An aspartate at the end of a β-strand, followed directly by an arginine and a lysine, marks the site studied here on a DUF2283 domain-containing protein. The binder is an antibody Fv. All structures and outcomes below are computed predictions, and none has been measured.

Target sequence: MKLEYDRKADAIYIYLSDAPYSYGRDLDKERRIDYAEDDTPIGVELLCVSEGLITDGLPNRAEIEQALSDRGIKIFA

Starting design: VH: EVQLVESGGGLVQPGGSLRLSCAASGFTISTDEIHWVRQAPGKGLEWVAYIYARVSYTSYADSVKGRFTISADTSKNTAYLQMNSLRAEDTAVYYCARQKLSELTPGGDPITTGMDYWGQGTLVTVSS VL: DIQMTQSPSSLSASVGDRVTITCRASQSISNALAWYQQKPGKAPKLLIYSASSLQSGVPSRFSGSRSGTDFTLTISSLQPEDFATYYCQQDYSETDTFGQGTKVEIK

The predicted pose of the binder on its target:
């Protein structure tokens, strides 16, 4: 699982699939899920990373939580 | 093939304005950082600004804050540098460059990046 | 802001020489340092990123290293096409900073 980070913007992008981008949907102001045309989740955009992340409602949640934890990123329950 | 092409340079009087364009092809500008770097004649490189359009984040060098604005139009795959209140010391070749985001790795420091693709530059001359 | 002090400002060397250029950061920047080559009238070209990683397509005679806040670019066997100005660049802070440059001249 590939995680990209802009430290100055305090933003992470998580790649889930190589399928072409079609549309995105915001879960809230800090969390967005990108989708392929067939509704496959392809990526997750997370903001305010240094304050801690909320993973509720994310696709592949367990895998994402493990990847964040392995990289020392704070997660809230 | 990744390419960046700058345009919009020219001669302008002090206090004037110019808008530079950075047209990108071979990648989507919103997924990467786009930087402006300038070089005055016979001088070294000076970083000016960058944009990470995916999250609408911008940052500027102190020397240009309040006078320059970086923006992006993702539908045209183009970044812009609006330069206002131009001064003689802004005279330079202006480059745009792509930089990929850092990669987070387990148990280690991020894998940082560099500006791997550059345009050929556009000359801005600020003179009476 | 983070100051990048690059040395020497210029040097002359012969083909085949080992050349070393240094940059010192005024504070810790982790591995957030890149090296660029610029030939007259051309845009800069990325050589090294993340302090020591070689960019694709760059000859293996180029290498980078870090010791604390001291960063080194080494050309193990100087070639005629290596005549250029070299810059280091940090992107750790809110603003990027370039070193002043090192002009390498071939004798």
């Amino acid at each position: 699982m590939k995680l990209e980070y802009d430290r100055k913007a305090d933003a992470i992008y998580i790649y889930l699939s190589d399928a072409p981008y079609s549309y995105g949907r915001d879960l809230d102001k800090e969390r967005r899920i990108d989708y392929a045309e067939d509704d496959t989740p392809i990526g997750v955009e997370l903001l305010c990373v240094s304050e801690g992340l909320i993973t509720d409602g994310l696709p592949n949640r367990a895998e994402i939580e493990q990847a964040l934890s392995d990289r020392g990123i704070k997660i809230f329950a | 093939e990744v390419q960046l092409v700058e345009s919009g340079g020219g001669l302008v009087q002090p206090g004037g304005s110019l808008r530079l364009s950075c047209a990108a092809s071979g990648f989507t500008i919103s997924t990467d950082e786009i930087h402006w770097v300038r070089q005055a004649p016979g001088k070294g490189l000076e970083w000016v600004a960058y944009i990470y359009a995916r999250v609408s984040y911008t940052s500027y060098a102190d020397s240009v804050k309040g006078r320059f604005t970086i923006s992006a139009d993702t539908s045209k795959n183009t970044a812009y540098l609006q330069m206002n209140s131009l001064r003689a010391e802004d005279t330079a070749v202006y480059y745009c460059a792509r930089q990929k985001l850092s990669e987070l790795t387990p148990g280690g420091d991020p894998i940082t990046t560099g500006m791997d693709y550059w345009g050929q530059g556009t000359l801005v001359t600020v003179s009476s | 802001d983070i100051q990048m002090t690059q040395s020497p400002s210029s040097l002359s060397a012969s083909v085949g020489d080992r050349v070393t250029i240094t940059c010192r950061a005024s504070q810790s920047i982790s591995n957030a340092l890149a090296w660029y080559q610029q030939k007259p009238g051309k845009a800069p070209k990325l050589l090294i990123y993340s302090a020591s990683s070689l960019q694709s397509g760059v000859p293996s005679r180029f290498s980078g290293s870090r010791s604390g806040t001291d960063f080194t670019l080494t050309i193990s066997s100087l070639q005629p096409e290596d005549f250029a100005t070299y810059y280091c660049q940090q992107d750790y802070s809110e603003t990027d900073t370039f070193g002043q440059g090192t002009k390498v001249e071939i004798k």

Numbering runs sequentially along each chain. Binder residues carry VH or VL, and residues without a prefix belong to the target. At the start, CDR-H2 meets that aspartate, Asp6, while CDR-L3 meets Arg7 and Lys8. CDR-H3 pairs with the strand backbone at Leu3 and Tyr5 and reaches a helix at Asp70 and Arg71.

## Design 1

VH Y57F/P106S/G107N is predicted to weaken binding. In CDR-H2, VH Phe57 still rests against Lys8 and Ala9 but lacks the hydroxyl that bonded to the Lys8 backbone. In CDR-H3, VH Ser106 only grazes the helix where proline sat snugly, and VH Asn107 loses glycine's backbone hydrogen bond to Asp70. Any of these losses may contribute.

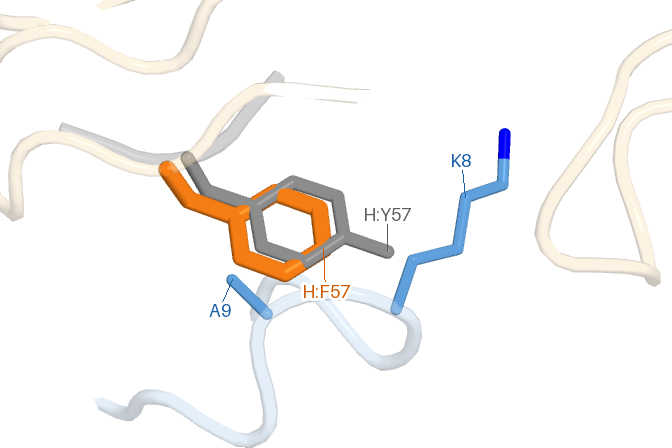
VH Y57F beside Lys8 and Ala9, with the old side chain gray, the new one orange and target residues blue. Dashes in these pictures mark polar contacts in a single prediction; the discussion ignores those that don't recur across predictions.

## Design 2

What is modeled here is VH L104P with VL D91E/Y92F, and it appears to impair binding severely. VH Leu104 forms a backbone hydrogen bond with Leu3. Proline, having no amide hydrogen, loses it, which plausibly loosens CDR-H3, and the bonds to Asp70 and Arg71 also disappear. In CDR-L3, VL Glu91 loses the backbone bond to Lys8, while VL Phe92 keeps the one to Arg7.

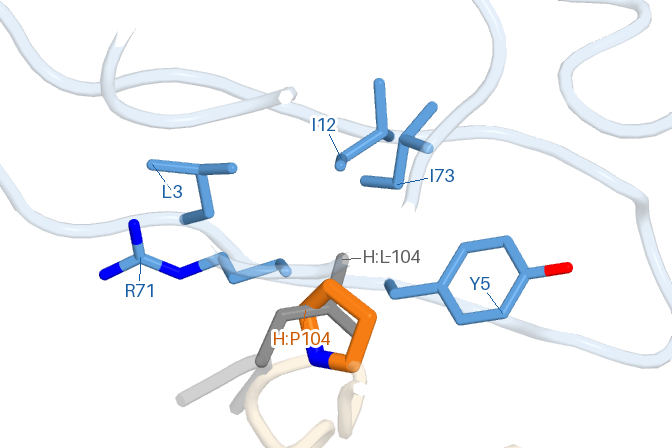
VH L104P among Leu3, Tyr5, Ile12, Arg71 and Ile73.

## Design 3

Per the model, VH R54S/Y57A/P106F probably lowers affinity. In CDR-H2, VH Ser54 trades arginine's contact with Tyr13 for hydrogen bonds to Arg32 and Glu45. However, VH Ala57 no longer reaches Lys8, and VH Phe106 leaves Arg71. The new polar contacts seem not to repay these losses.

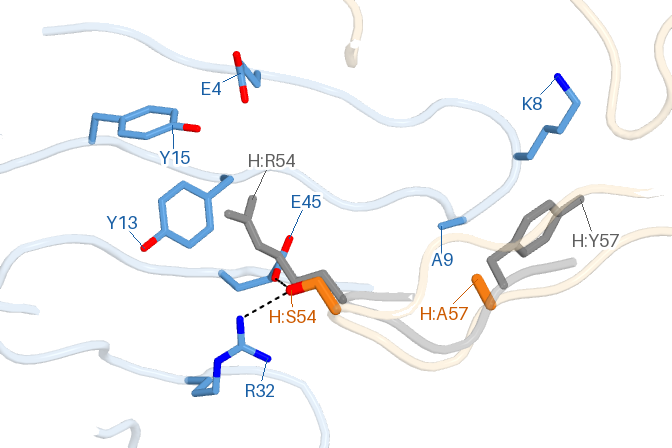
VH R54S/Y57A with Lys8, Ala9, Tyr13, Arg32 and Glu45.

## Design 4

Introducing VH Y52K/L101M/S102T sharply lowers predicted affinity. All the replaced residues face the strand: VH Tyr52 of CDR-H2 covers Asp6, VH Leu101 of CDR-H3 lies along Glu4 to Asp6, and VH Ser102 pairs with the Tyr5 backbone. The variant cannot be placed reliably on the target, so the cause is unresolved.

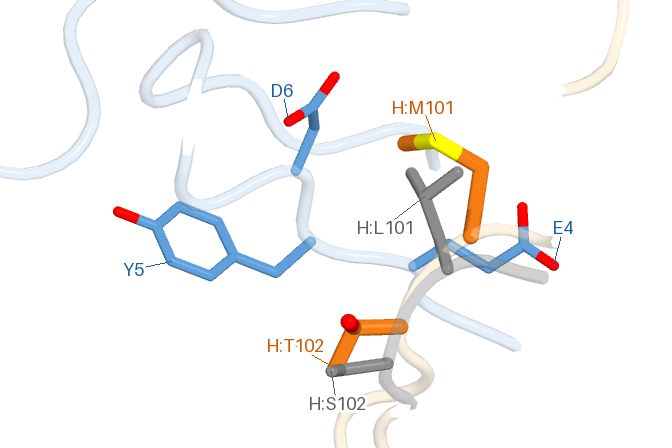
VH L101M/S102T beside Glu4, Tyr5 and Asp6.

## Design 5

VH L101K/T105Y/P106Q is expected to weaken binding greatly. These CDR-H3 mutations put a charge where leucine lay on the strand, enlarge a threonine that brushed Arg71, and remove the proline facing the helix. Lysine might seem suited to Glu4 and Asp6, but no dependable complex emerges to support that idea.

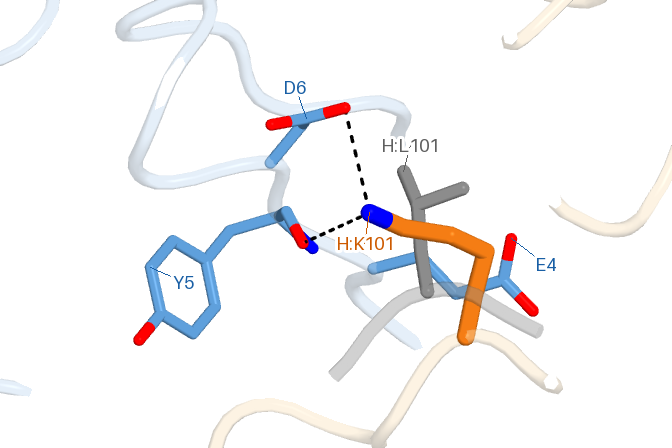
VH L101K with Glu4, Tyr5 and Asp6.

## Design 6

The modeled change is VH V55K/S102I/P106E, and it appears to impair binding severely. VH Val55 of CDR-H2 sat against Ala11, Glu45 and Leu47, where lysine may fit poorly. VH Ile102 adds branching at the strand pairing, and VH Glu106 could repel Asp70. Without a trustworthy structure, these remain conjectures.

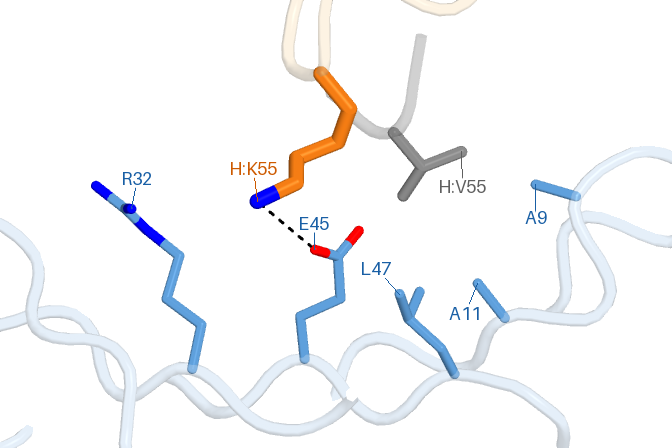
VH V55K near Ala11, Glu45 and Leu47.

## Design 7

Per the model, VH V55A/L101V with VL Y92P probably boosts affinity. VH Val101 keeps leucine's contacts with Glu4, Tyr5 and Asp6, VH Ala55 only skims the patch valine occupied, and VL Pro92 retains the backbone bond to Arg7. Nearby, VH Arg54 gains a salt bridge to Glu4 and a hydrogen bond to Tyr15, and VH Tyr50 settles against Asp6, although the VH Leu104 side chain leaves Leu3 and Ile12. Smaller residues may let the loops seat better, but no single mutation can be credited. This becomes the best design so far, and all three mutations carry forward.

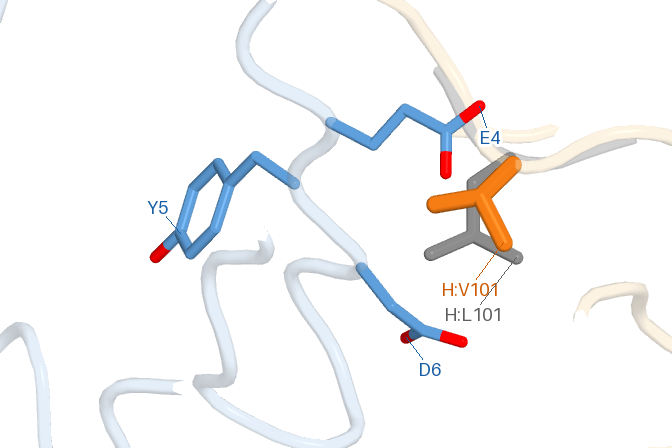
VH L101V against Glu4, Tyr5 and Asp6.

## Design 8

Introducing VH S30R/K100P/T112S keeps predicted affinity about the same. VH Arg30 in CDR-H1 reaches Tyr21 and forms a salt bridge with Asp34, where serine made no lasting contact. The two CDR-H3 positions stay off the target. A peripheral salt bridge may gain little in competition with water. The mutations are not kept.

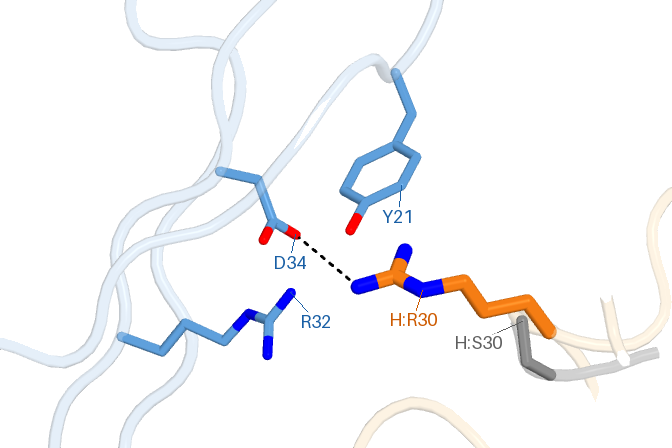
VH S30R with Tyr21, Arg32 and Asp34.

## Design 9

VH Y50K/T105E/G107N is predicted to weaken binding greatly. VH Tyr50 in CDR-H2 hydrogen-bonded to Asp6 and lay against Lys8, and lysine does neither. VH Glu105 stays clear of the target, VH Asn107 again forfeits the Asp70 backbone bond, and the binder shifts position, perhaps because both loops lose an anchor.

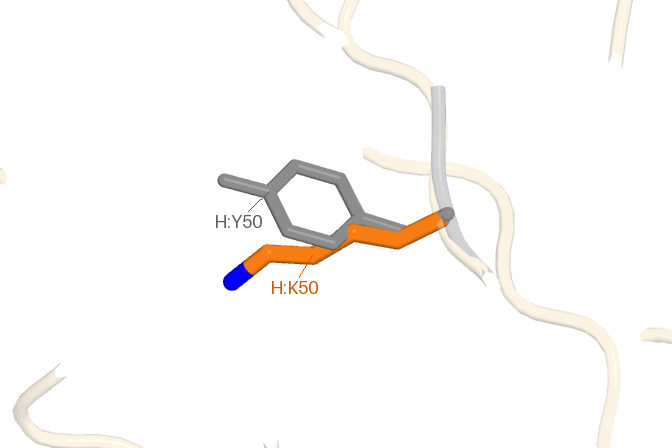
VH Y50K, with the earlier binder superimposed on this design's pose.

## Design 10

Modeled next is VH Y50R/S59I with VL T95S, which appears to impair binding severely. VH Arg50 loses the bond to Asp6 and brings its positive charge close to Lys8, a likely repulsion. The other mutations, in CDR-H2 and CDR-L3, remove only glancing contacts with Lys8.

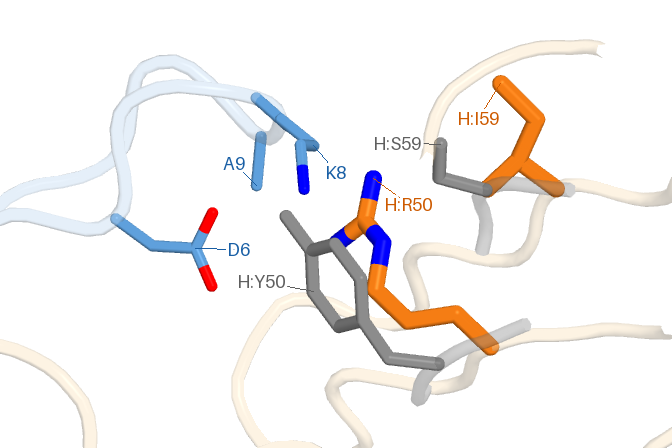
VH Y50R/S59I beside Asp6, Lys8 and Ala9.

## Design 11

Per the model, VH V101S/T105I with VL E94S probably lowers affinity steeply. VH Ser101 keeps Glu4 but loses Tyr5 and Asp6, suggesting it is too small or polar to cover the strand. VL Ser94 in CDR-L3 gives up a backbone bond to Lys8, while VH Ile105, like threonine, only brushes Arg71.

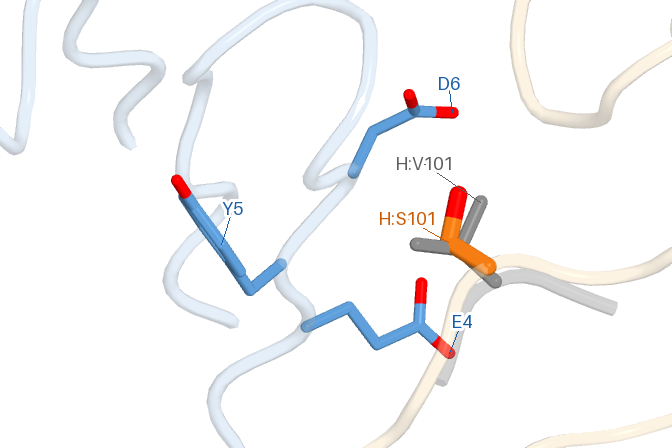
VH V101S with Glu4, Tyr5 and Asp6.

## Design 12

Introducing VH Y52F/S59F/S102N sharply lowers computed affinity. The mutations remove a hydroxyl near Asp6, add a bulky ring near Lys8, and alter the residue paired with Tyr5. The bound arrangement is too uncertain for contacts to explain the loss.

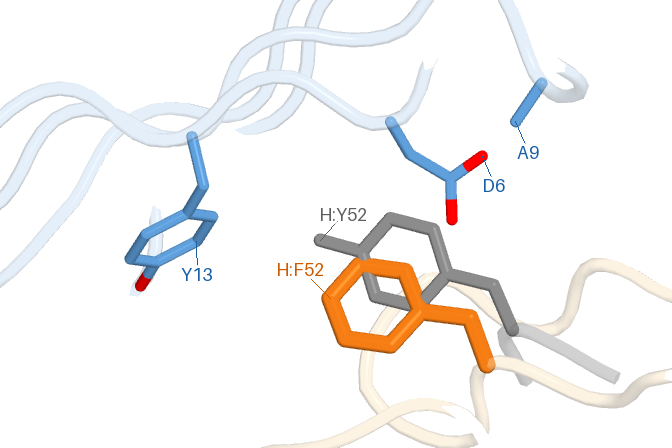
VH Y52F near Asp6, Ala9 and Tyr13.

## Design 13

VH Y50A/Y52F with VL P92T is expected to weaken binding. VH Ala50 abandons Asp6 and Lys8, and VL Thr92 loses the backbone bond to Arg7. VH Glu33 gains a salt bridge to Lys8, which may soften the loss. VH Phe52 still covers Asp6, so that mutation alone probably does not account for design 12.

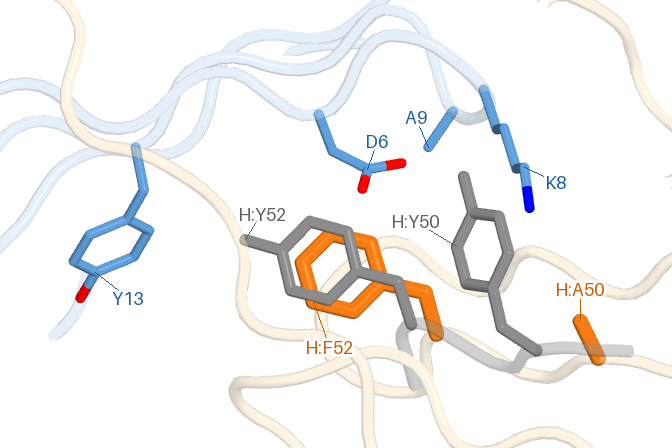
VH Y50A/Y52F with Asp6, Lys8, Ala9 and Tyr13.

## Design 14

What is modeled here is VH E33Q/E103L with VL T95V, and it appears to enhance binding. VH Glu33 in CDR-H1 held a negative charge close to Asp6. Glutamine, similar in shape but neutral, hydrogen-bonds to it instead. VH Leu103 in CDR-H3 keeps glutamate's contact with Lys2, and VL Val95 loses a faint touch on Lys8. Relief of repulsion is the likeliest explanation, though it is not tested alone. These mutations carry forward into the new best design so far.

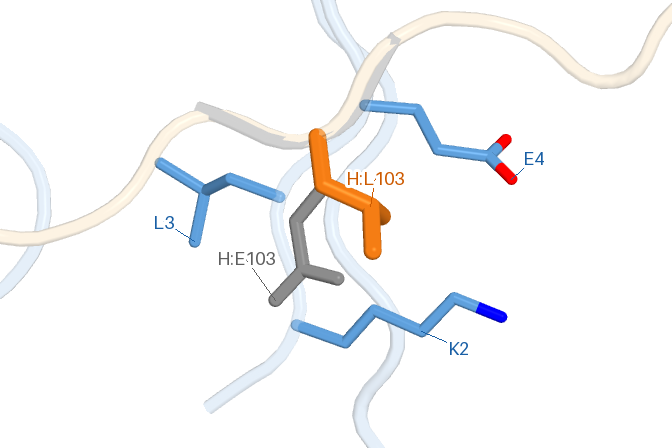
VH E103L beside Lys2, Leu3 and Glu4.

## Design 15

Per the model, VH T31S/Y50K/S59K probably lowers affinity steeply. VH Thr31 in CDR-H1 only grazed Glu4, but the other mutations remove tyrosine's bond to Asp6 and put lysines at positions near Lys8. Repulsion is plausible, although no reliable complex is available to show it.

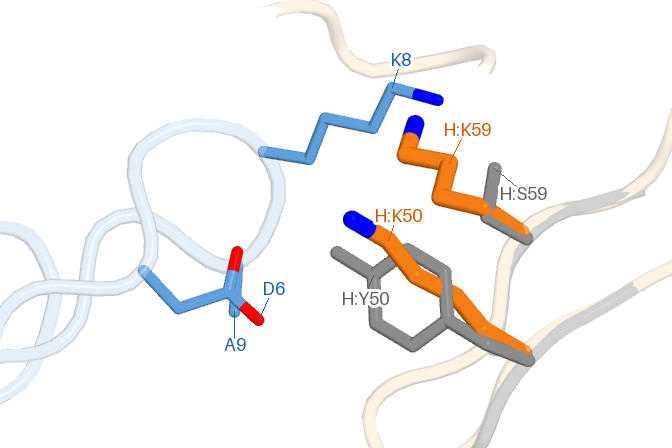
VH Y50K/S59K overlaid on the earlier design's pose, with Asp6, Lys8 and Ala9.

## Design 16

Introducing VH T31S/Y57S/L104Y greatly lowers predicted affinity. VH Ser57 lacks the ring that covered Lys8 and Ala9. VH Leu104 nestled among Tyr5, Arg71 and Ile73, where tyrosine may be too large. The model settles on no convincing placement, so both readings are tentative.

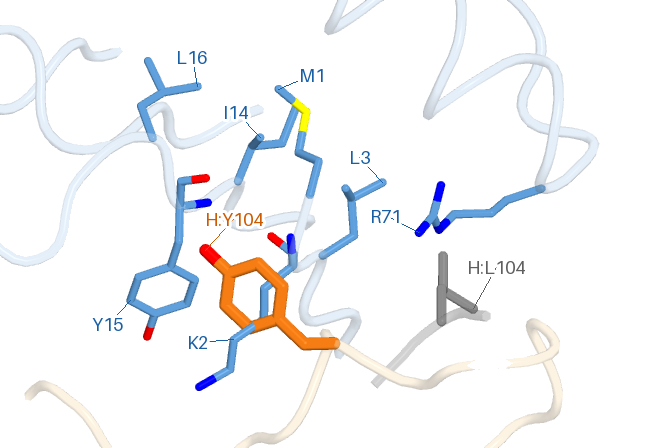
VH L104Y overlaid on the earlier design's pose, near Leu3, Ile14, Leu16 and Arg71.

## Design 17

VH S59T/S102M with VL E94W is predicted to have little effect on binding. VH Met102 preserves the backbone bond to Tyr5 and adds side-chain contact, while VH Thr59 remains marginal to Lys8. VL Trp94 lies against Arg7, replacing the salt bridge glutamate makes in the best design so far. Gains and losses may cancel, and the mutations are not kept.

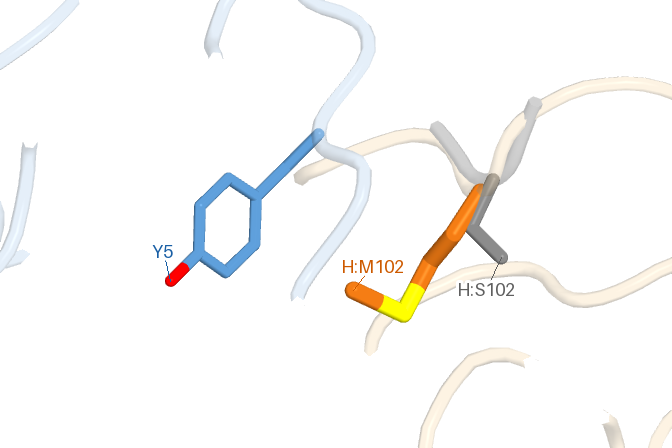
VH S102M beside Tyr5.

## Design 18

The modeled change is VH Y52E/S102T with VL E94R, and it appears to impair binding severely. An acid replaces the ring over Asp6, a base replaces the salt-bridge partner of Arg7, and threonine adds branching opposite Tyr5. Like charges probably repel, but the structure is too uncertain to confirm this.

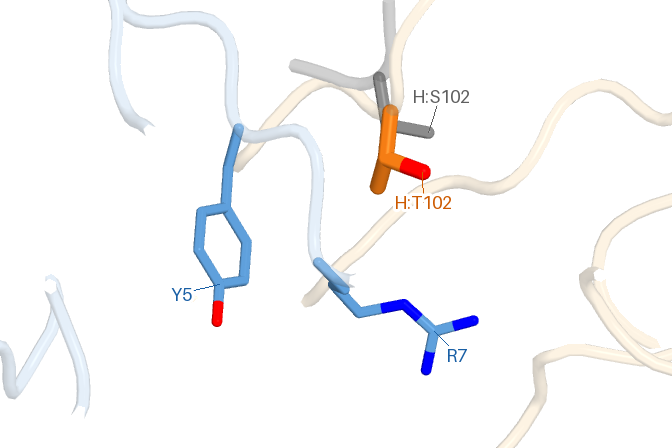
VH S102T with Tyr5 and Arg7.

## What the target wants

Design 14 is the best overall, and is predicted to bind far better than the start. It carries VH E33Q/V55A/L101V/E103L and VL Y92P/T95V.

Final design: VH: EVQLVESGGGLVQPGGSLRLSCAASGFTISTDQIHWVRQAPGKGLEWVAYIYARASYTSYADSVKGRFTISADTSKNTAYLQMNSLRAEDTAVYYCARQKVSLLTPGGDPITTGMDYWGQGTLVTVSS VL: DIQMTQSPSSLSASVGDRVTITCRASQSISNALAWYQQKPGKAPKLLIYSASSLQSGVPSRFSGSRSGTDFTLTISSLQPEDFATYYCQQDPSEVDTFGQGTKVEIK

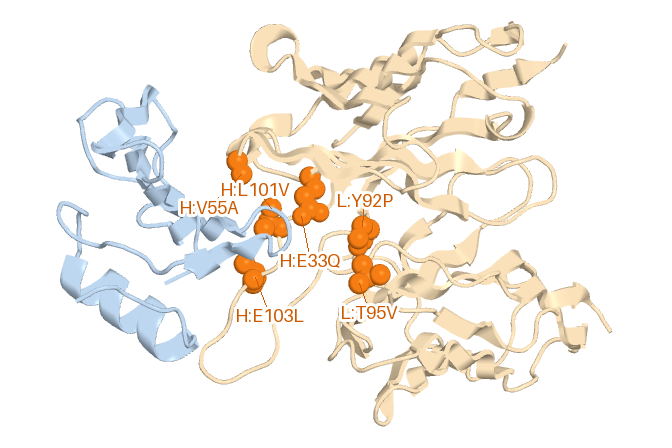
The final complex, with the target pale blue, the binder pale orange and side chains changed from the start as orange spheres.

Around Asp6, the predictions favor neutral partners: hydrogen bonds from VH Gln33 and VH Tyr50, and an aromatic ring at VH 52. With Lys8 so close to Asp6, either charge risks repulsion there. Charge is better placed on the flanks, where VH Arg54 meets Glu4 and VL Glu94 meets Arg7. VH Tyr57 covers Lys8 and Ala9.

Along the strand and helix, the predictions favor intact backbone hydrogen bonds from VH 102, VH Leu104 and VH Gly107, with a compact hydrophobic residue at VH 101 and proline at VH 106. Serine or methionine serves at VH 102.

They disfavor designs with a base at VH 50, either charge at VH 52, a polar residue at VH 101, threonine, isoleucine or asparagine at VH 102, and proline or tyrosine at VH 104. Because every mutation comes with others, each of these preferences is an inference.